Engineer: A tyrosine on a loop stands out in the binding site of our target, a BrnT family toxin from Enterobacterales.

The target sequence is: MDICYDPDKDVKNRRKHGYSLADSALLDWDEMVVYEDNRQPFDEIRLIGLTYGLARLGNRIFSVCFTEHEEVYRIISLRLATRKEIQRYAET

The starting design, an 86-residue minibinder, is: SEERREATRFLRSLLAKIKAILGAGADDPANQKEARKTAIAAKSLILRSPDAALRAKVSKHIEEQEKKGKTVVQIMLEFLEQNFGQ

Predicted complex (target, then binder):
């Protein structure tokens, strides 16, 4: 699995949420609950993943927005999950 | 409040789930993985709770127990039992 991201989005994500988009490499992708992001029209399908972070991510639930093409994940945003998202993760 | 009661019921359900998973076979890697997921969800929920005293209590508990080398499952099972058990 390969991860990429836009450096400008990485700067914005660090400023807004305190996490680098590179931190998505520390997520547990195998245990991720995934669904489509329906909040706005896109040129491509955007996915929302809910899963926990390993190591320095502190074993907490994160929300990652990404696209996937040929097993490359392009990360759009990364943040801690909201309470409703954590419940969704726990119920799935 | 109703939100508080609902949150308590949900956390109690996560405690019951961890116990049931481990009771089905604590040495089974699949059960260990599922218990870990459940414990992390409980940790994350409590850390997002509007109850500041509860957030402080869990944060202190995690910090102390991590120094002892306990897993997130051990840490959260103990915390949930003490604060939401019976």
């Amino acid at each position: 699995m390969d991860i990429c991201y836009d450096p400008d989005k990485d700067v914005k994500n660090r400023r807004k949420h305190g996490y680098s988009l590179a931190d998505s490499a520390l997520l547990d992708w195998d245990e991720m609950v995934v669904y489509e992001d329906n909040r706005q029209p896109f040129d491509e399908i955007r996915l929302i993943g809910l899963t926990y972070g390993l190591a320095r991510l502190g074993n907490r639930i994160f929300s990652v927005c990404f696209t996937e093409h040929e097993e490359v994940y392009r990360i759009i945003s990364l943040r801690l999950a909201t309470r409703k998202e954590i419940q969704r993760y726990a119920e799935t | 409040s109703e939100e508080r009661r609902e949150a308590t019921r949900f956390l109690r359900s996560l405690l019951a789930k961890i116990k049931a998973i481990l009771g089905a076979g604590a040495d089974d890697p699949a059960n260990q993985k599922e218990a870990r997921k459940t414990a992390i969800a409980a940790k994350s929920l409590i850390l997002r709770s509007p109850d500041a005293a509860l957030r402080a209590k869990v944060s202190k508990h995690i910090e102390e127990q991590e120094k002892k080398g306990k897993t997130v499952v051990q840490i959260m099972l103990e915390f949930l039992e003490q604060n939401f058990g019976q």

How do the two meet?

Analyst: That residue is the target's Tyr52. The binder lays its second helix across it, the neighboring loops, and a target helix that carries Arg83 through Ala90. Every structure and outcome here is a model's prediction, and none is a laboratory measurement. Each round is compared with the template, meaning the best design so far.

Engineer: What does p.Lys33Ala do in the binder's second helix?

Analyst: It scores far below the template. Lys33 rests against the target's Glu31 and forms a salt bridge with it, whereas the alanine variant cannot be placed with confidence. A methyl group offers neither reach nor polarity, so losing that pairing is the likely cause.

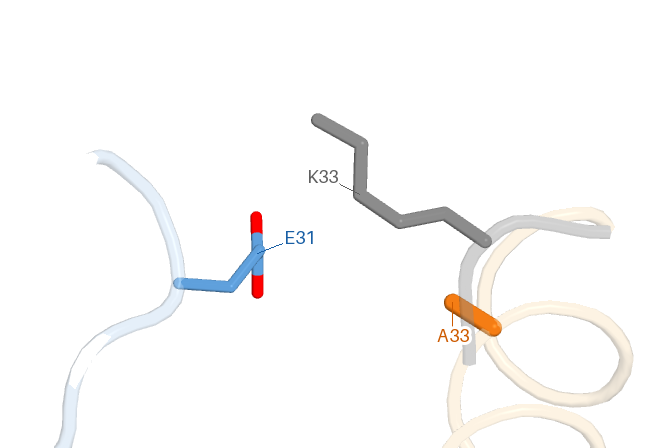
The substitution p.Lys33Ala is shown by target Glu31, with the old side chain gray, the new one orange and the target's residue blue. Throughout, dashed lines are the polar contacts of just the one model drawn; the text goes by what most predictions agree on, which may be fewer bonds.

Engineer: And p.Ser44Trp, farther along that helix?

Analyst: It is predicted to weaken binding greatly. Ser44 hydrogen-bonds to the backbone of target Ile61 and nestles against Ile61 and Ile86. With tryptophan, the model finds no reliable arrangement. The indole probably cannot fit where the small hydroxyl sits.

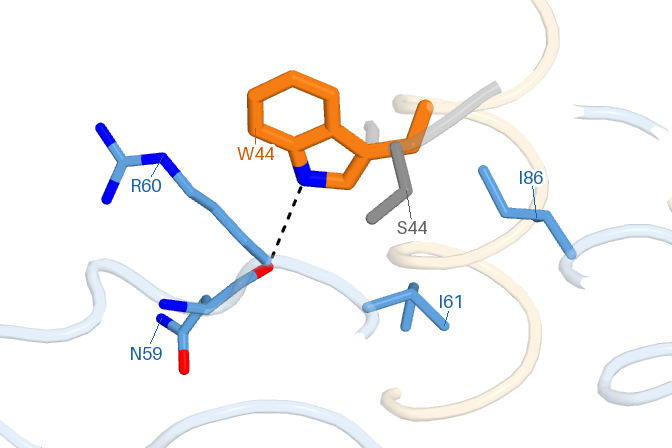
Target Asn59, Arg60, Ile61 and Ile86 are drawn around p.Ser44Trp.

Engineer: How about p.Pro50Lys, in a binder loop?

Analyst: It scores about level, so the template stays. Proline only grazes target Arg83, and lysine puts a positive charge near that positive side chain. A flexible lysine at the rim may have room to ease the repulsion.

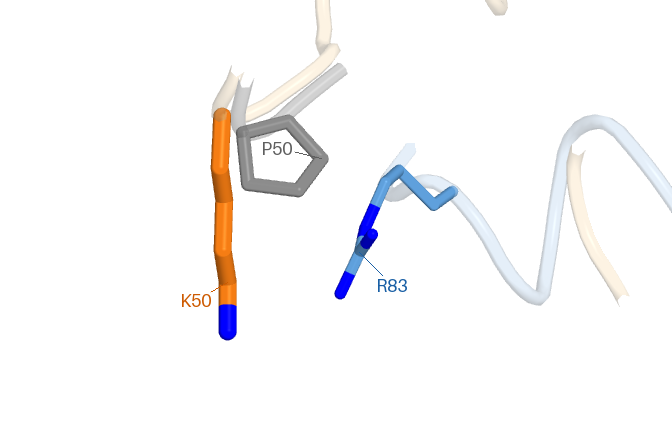
The loop substitution p.Pro50Lys appears with target Arg83.

Engineer: What comes of p.Lys33Arg/p.Arg36Glu, both in the second helix?

Analyst: The predicted effect is strongly negative. In the template, Lys33 pairs with target Glu31, while Arg36 lies against target Tyr52 and hydrogen-bonds to it and to Asn59. The variant has no dependable docking position. Reversing a charge near an acidic part of the target could hurt, but this round cannot separate the substitutions.

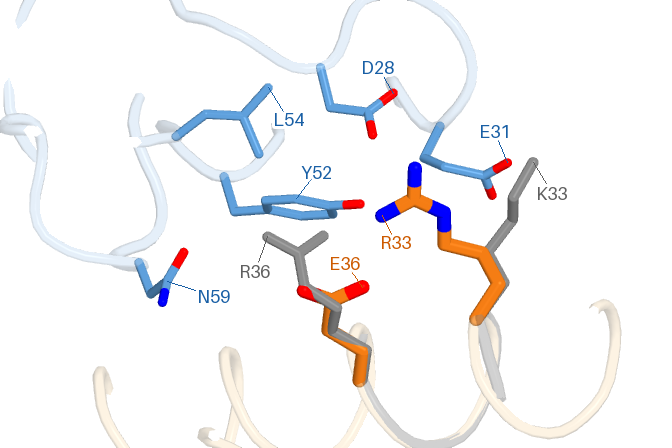
The p.Lys33Arg/p.Arg36Glu variant is laid onto the template's pose beside target Asp28, Glu31, Tyr52, Leu54 and Asn59.

Engineer: What about p.Arg48Tyr, at the end of that helix?

Analyst: By the model, it is less likely to bind. Arg48 hydrogen-bonds to the backbone of target Ala81 and leans on Arg83. Tyrosine keeps that bond and trades Arg83 for the target's Arg60, Leu80, Ala81, Thr82 and Ile86. Binder Lys37 and Ala41 gain contacts too, so the contacts do not explain the decline.

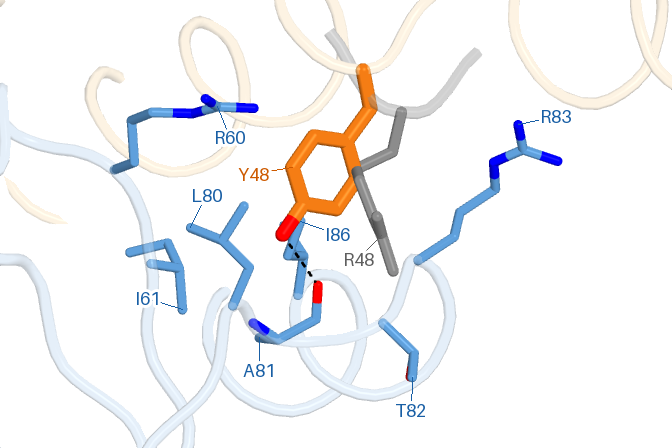
Target Arg60, Ile61, Leu80, Ala81, Thr82, Arg83 and Ile86 frame p.Arg48Tyr.

Engineer: How does p.Leu45Phe/p.Ser49Gln fare, spanning the helix and the following loop?

Analyst: It scores above the starting design and becomes the template. Phe45 meets the same target residues as leucine: Arg83, Ile86 and Gln87. Gln49 brushes Arg83, where serine has no lasting contact, and binder Arg48 gains a backbone hydrogen bond to Arg83. The pair may seat this end better against the target helix, though neither substitution can take the credit alone.

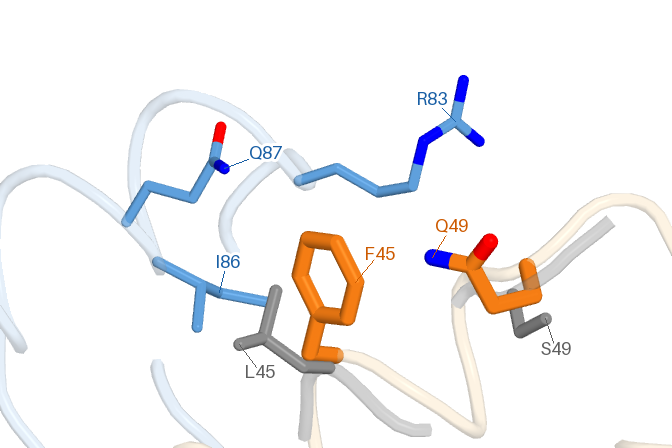
The pair p.Leu45Phe/p.Ser49Gln is shown with target Arg83, Ile86 and Gln87.

Engineer: And p.Lys17Val/p.Lys33Asn, in the first and second helices?

Analyst: That variant falls far below the new template. Lys17 hydrogen-bonds to the backbone of target Ala90, and Lys33 bridges to Glu31. With both replaced, the model cannot settle on a complex. Valine's side chain cannot hydrogen-bond and asparagine may be too short, so either loss could matter.

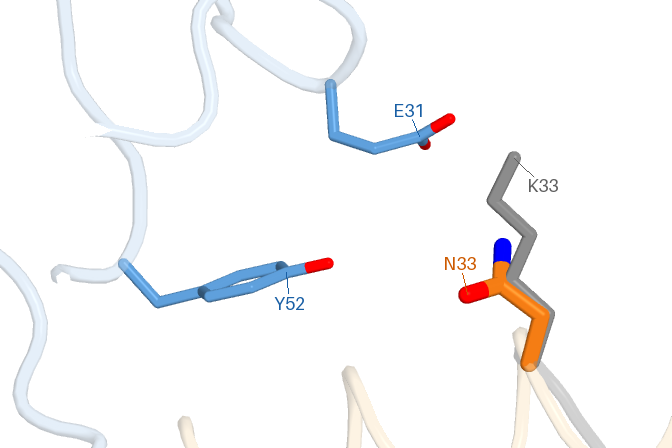
The p.Lys33Asn substitution is shown near target Glu31 and Tyr52, with the variant laid onto the template's pose.

Engineer: Back at the end of the second helix, what does p.Arg48Leu do?

Analyst: It is predicted to strengthen binding greatly and is carried forward. Leucine gives up the hydrogen bond to target Ala81, keeps the packing and backbone bond with Arg83, and adds contact with Thr82. Elsewhere, binder Lys37 settles against target Tyr52, while Arg36 loses its hydrogen bond to that tyrosine. A medium-sized nonpolar side chain plausibly suits this spot, avoiding both arginine's charge beside Arg83 and tyrosine's bulk.

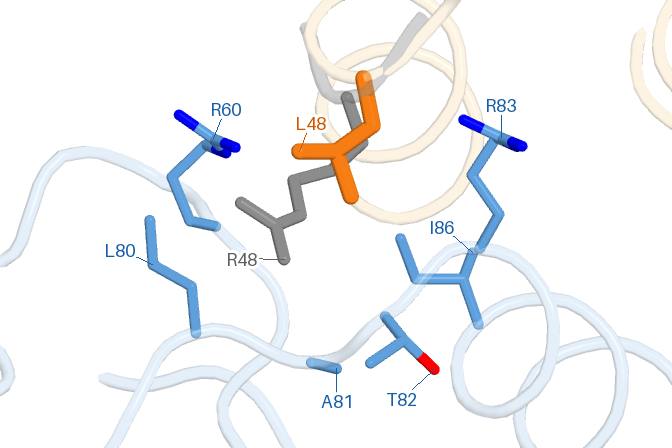
Target Arg60, Leu80, Ala81, Thr82, Arg83 and Ile86 surround p.Arg48Leu.

Engineer: What about its neighbor, with p.Leu47Glu?

Analyst: The predicted effect is negative. Leu47 lies along target Arg60, which glutamate hardly reaches, and binder Lys43 shifts its hydrogen bond from the backbone of target Gly58 to that of Asn59. No salt bridge appears despite the opposite charges. Arginine also has a hydrocarbon stem, and leucine may be useful for covering it.

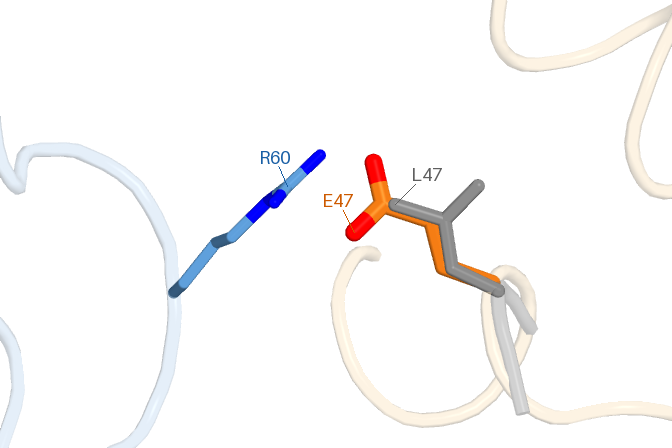
The substitution p.Leu47Glu is drawn beside target Arg60.

Engineer: How does p.Phe10Tyr do in the first helix?

Analyst: The model makes it much less likely to bind. Phe10 sits against target Gln87 and Ala90, but tyrosine retains only Gln87. Among other shifts, binder Phe45 loses contact with target Ile86. The added hydroxyl seems poorly accommodated by this largely nonpolar patch and may disturb the packing nearby.

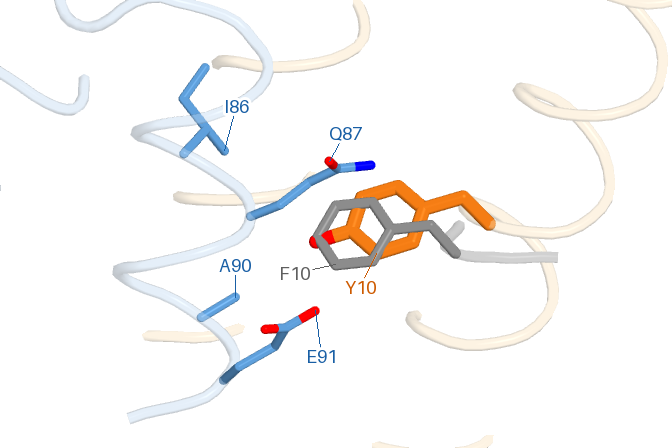
Target Ile86, Gln87, Ala90 and Glu91 accompany p.Phe10Tyr.

Engineer: What happens with p.Lys33Arg on its own?

Analyst: It scores far below the template. Lysine's salt bridge to target Glu31 gives way to a glancing touch, although binder Arg36 regains its hydrogen bond to target Tyr52. Positive charge alone is apparently insufficient, perhaps because arginine's broad guanidinium group cannot line up with the glutamate.

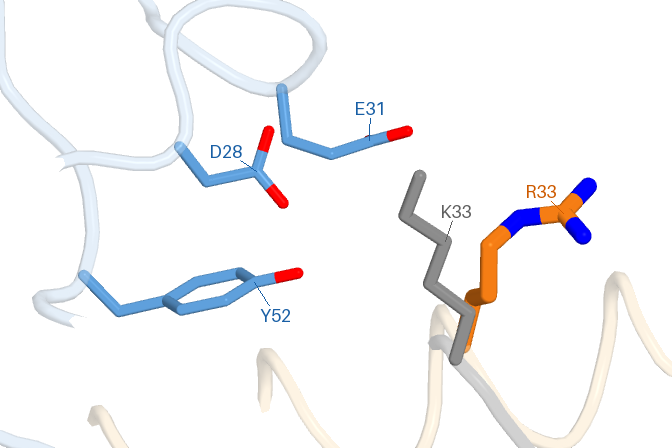
The substitution p.Lys33Arg appears with target Asp28, Glu31 and Tyr52.

Engineer: And p.Lys43Ile/p.Leu48Ile, both in the second helix?

Analyst: Together they are predicted to weaken binding sharply. Ile43 still touches target Asn59 but lacks lysine's hydrogen bond to the Gly58 backbone. Ile48 exchanges target Thr82 for Ile86 and stays against Arg83 without the backbone bond. Those lost bonds could be responsible, as could isoleucine's branching close to the helix backbone, and each position's share is unknown.

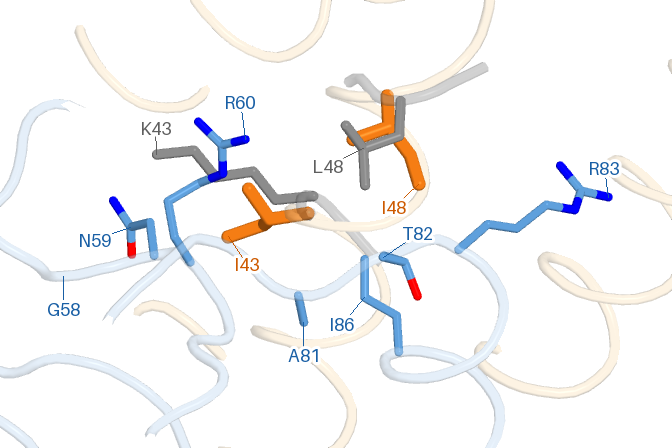
The pair p.Lys43Ile/p.Leu48Ile is drawn with target Gly58, Asn59, Arg60, Ala81, Thr82, Arg83 and Ile86.

Engineer: What does p.Ala41Ile do in the middle of that helix?

Analyst: Its predicted effect is positive, and it joins the template. Alanine only skims target Ile61, Ile86 and Ala90, whereas isoleucine fits against Ile61, Tyr89 and Ala90. Binder Lys43 also gains contact with target Arg60. The larger side chain probably fills nonpolar space that alanine leaves open.

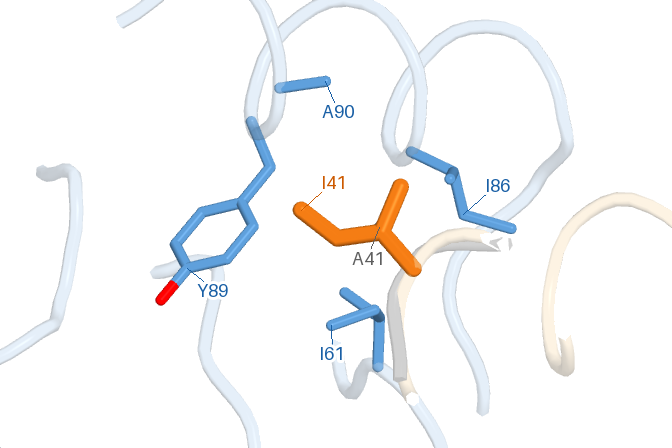
Target Ile61, Ile86, Tyr89 and Ala90 are shown around p.Ala41Ile.

Engineer: How does p.Lys33His compare?

Analyst: It scores about the same, and the template keeps lysine. Here Lys33 forms salt bridges with target Asp28 and Glu31. Histidine stays against Glu31 and hydrogen-bonds to it and to Tyr52. Alongside the alanine, asparagine and arginine variants, made on earlier templates, this suggests that a well-placed polar contact with Glu31 matters more than charge itself.

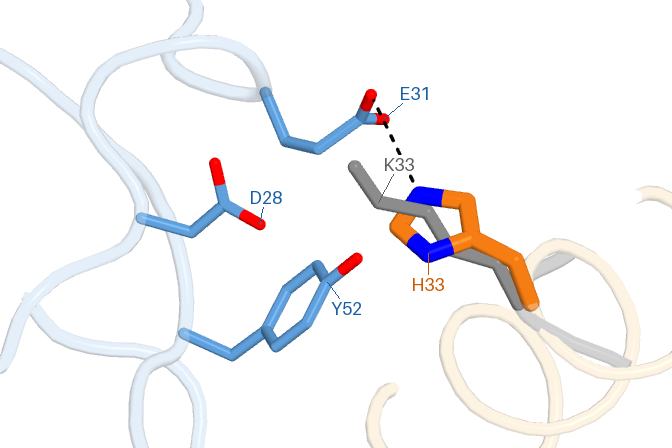
Target Asp28, Glu31 and Tyr52 are drawn with p.Lys33His.

Engineer: What about p.Gln49Trp, in the loop?

Analyst: Predicted binding is essentially unchanged, so glutamine remains. Its faint touch on target Arg83 disappears, and tryptophan finds no consistent partner. This position seems to contribute little directly.

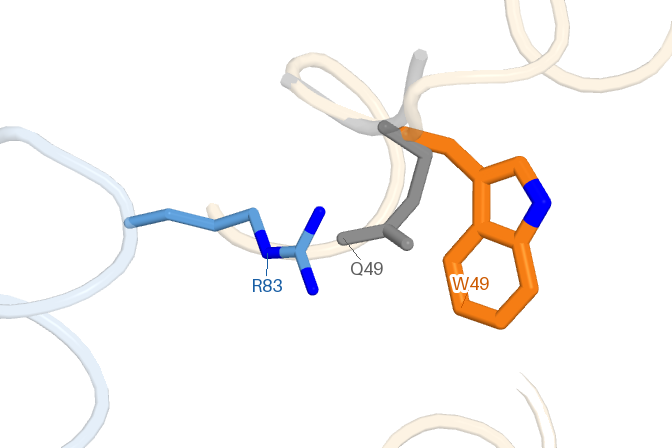
The substitution p.Gln49Trp is shown with target Arg83.

Engineer: And p.Lys43Leu, in the second helix?

Analyst: It scores below the template. Leucine keeps contact with target Asn59 but loses Arg60 and the hydrogen bond to the Gly58 backbone. Binder Lys33 also loses its bridge to target Asp28, and binder Arg36 loses its Tyr52 packing and Gly53 backbone bond. As the isoleucine variant also hints, lysine's amino group may help anchor the helix on this loop.

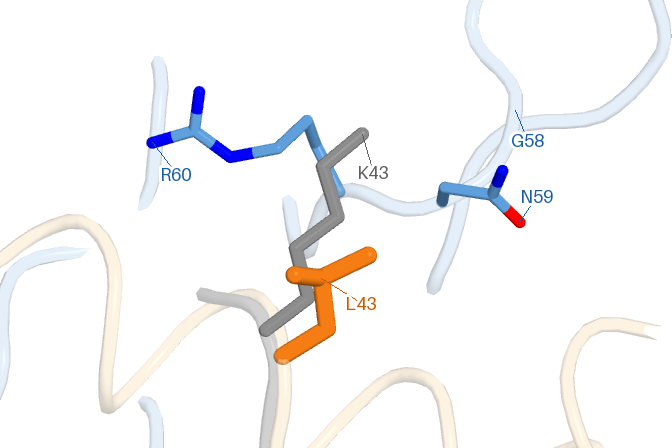
Target Gly58, Asn59 and Arg60 appear beside p.Lys43Leu.

Engineer: What does p.Phe45Thr do on the same helix?

Analyst: The predicted effect is roughly neutral, and phenylalanine stays. Its contacts with target Arg83, Ile86 and Gln87 shrink to a light touch on Ile86, and binder Phe10 loses Gln87. The contacts do not explain why this costs so little, and the result cautions against crediting Phe45 alone for the earlier paired gain.

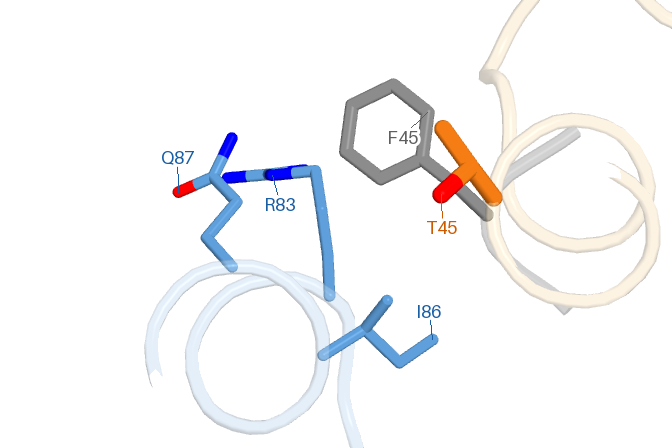
The substitution p.Phe45Thr is drawn with target Arg83, Ile86 and Gln87.

Engineer: Which design ranks best overall?

Analyst: It is the one carrying p.Ala41Ile/p.Leu45Phe/p.Arg48Leu/p.Ser49Gln, which scores far above the start and has a confidently predicted interface.

Its sequence is: SEERREATRFLRSLLAKIKAILGAGADDPANQKEARKTAIIAKSFILLQPDAALRAKVSKHIEEQEKKGKTVVQIMLEFLEQNFGQ

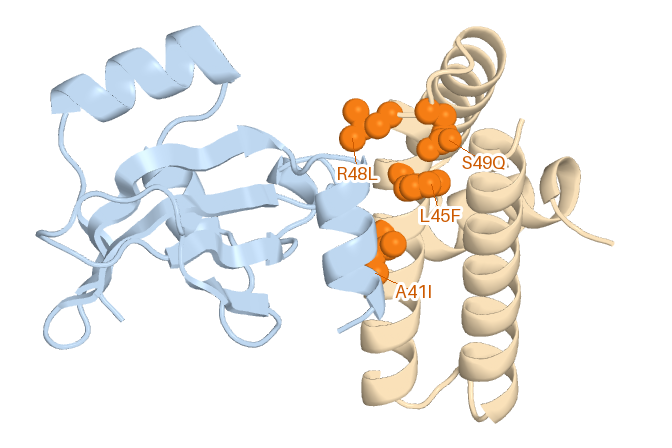
The whole final complex shows the target in pale blue and the binder in pale orange, with side chains that differ from the start as orange spheres.

Engineer: So what does this target want from a binder?

Analyst: The predictions favor a helix with precise polar anchors and fitted nonpolar packing. On the binder, the anchors are lysine or histidine at position 33 facing target Glu31, Lys43 reaching the target's Gly58 backbone, and a small Ser44 at its Ile61 backbone. Binder Arg36, Lys37 and Ile40 cover target Tyr52, though no round isolates their contributions.

For packing, the model prefers binder Leu48 against target Thr82 and Arg83, Ile41 against Ile61, Tyr89 and Ala90, Leu47 along Arg60, and Phe10 against Gln87 and Ala90. Binder positions 45, 49 and 50 appear more tolerant.

The predictions argue against alanine or arginine at position 33, a nonpolar replacement at 43, great bulk at 44, glutamate at 47, arginine or tyrosine at 48, and tyrosine at 10. On this surface, even a chemically similar substitution can be costly in the model, so shape and placement deserve as much attention as charge.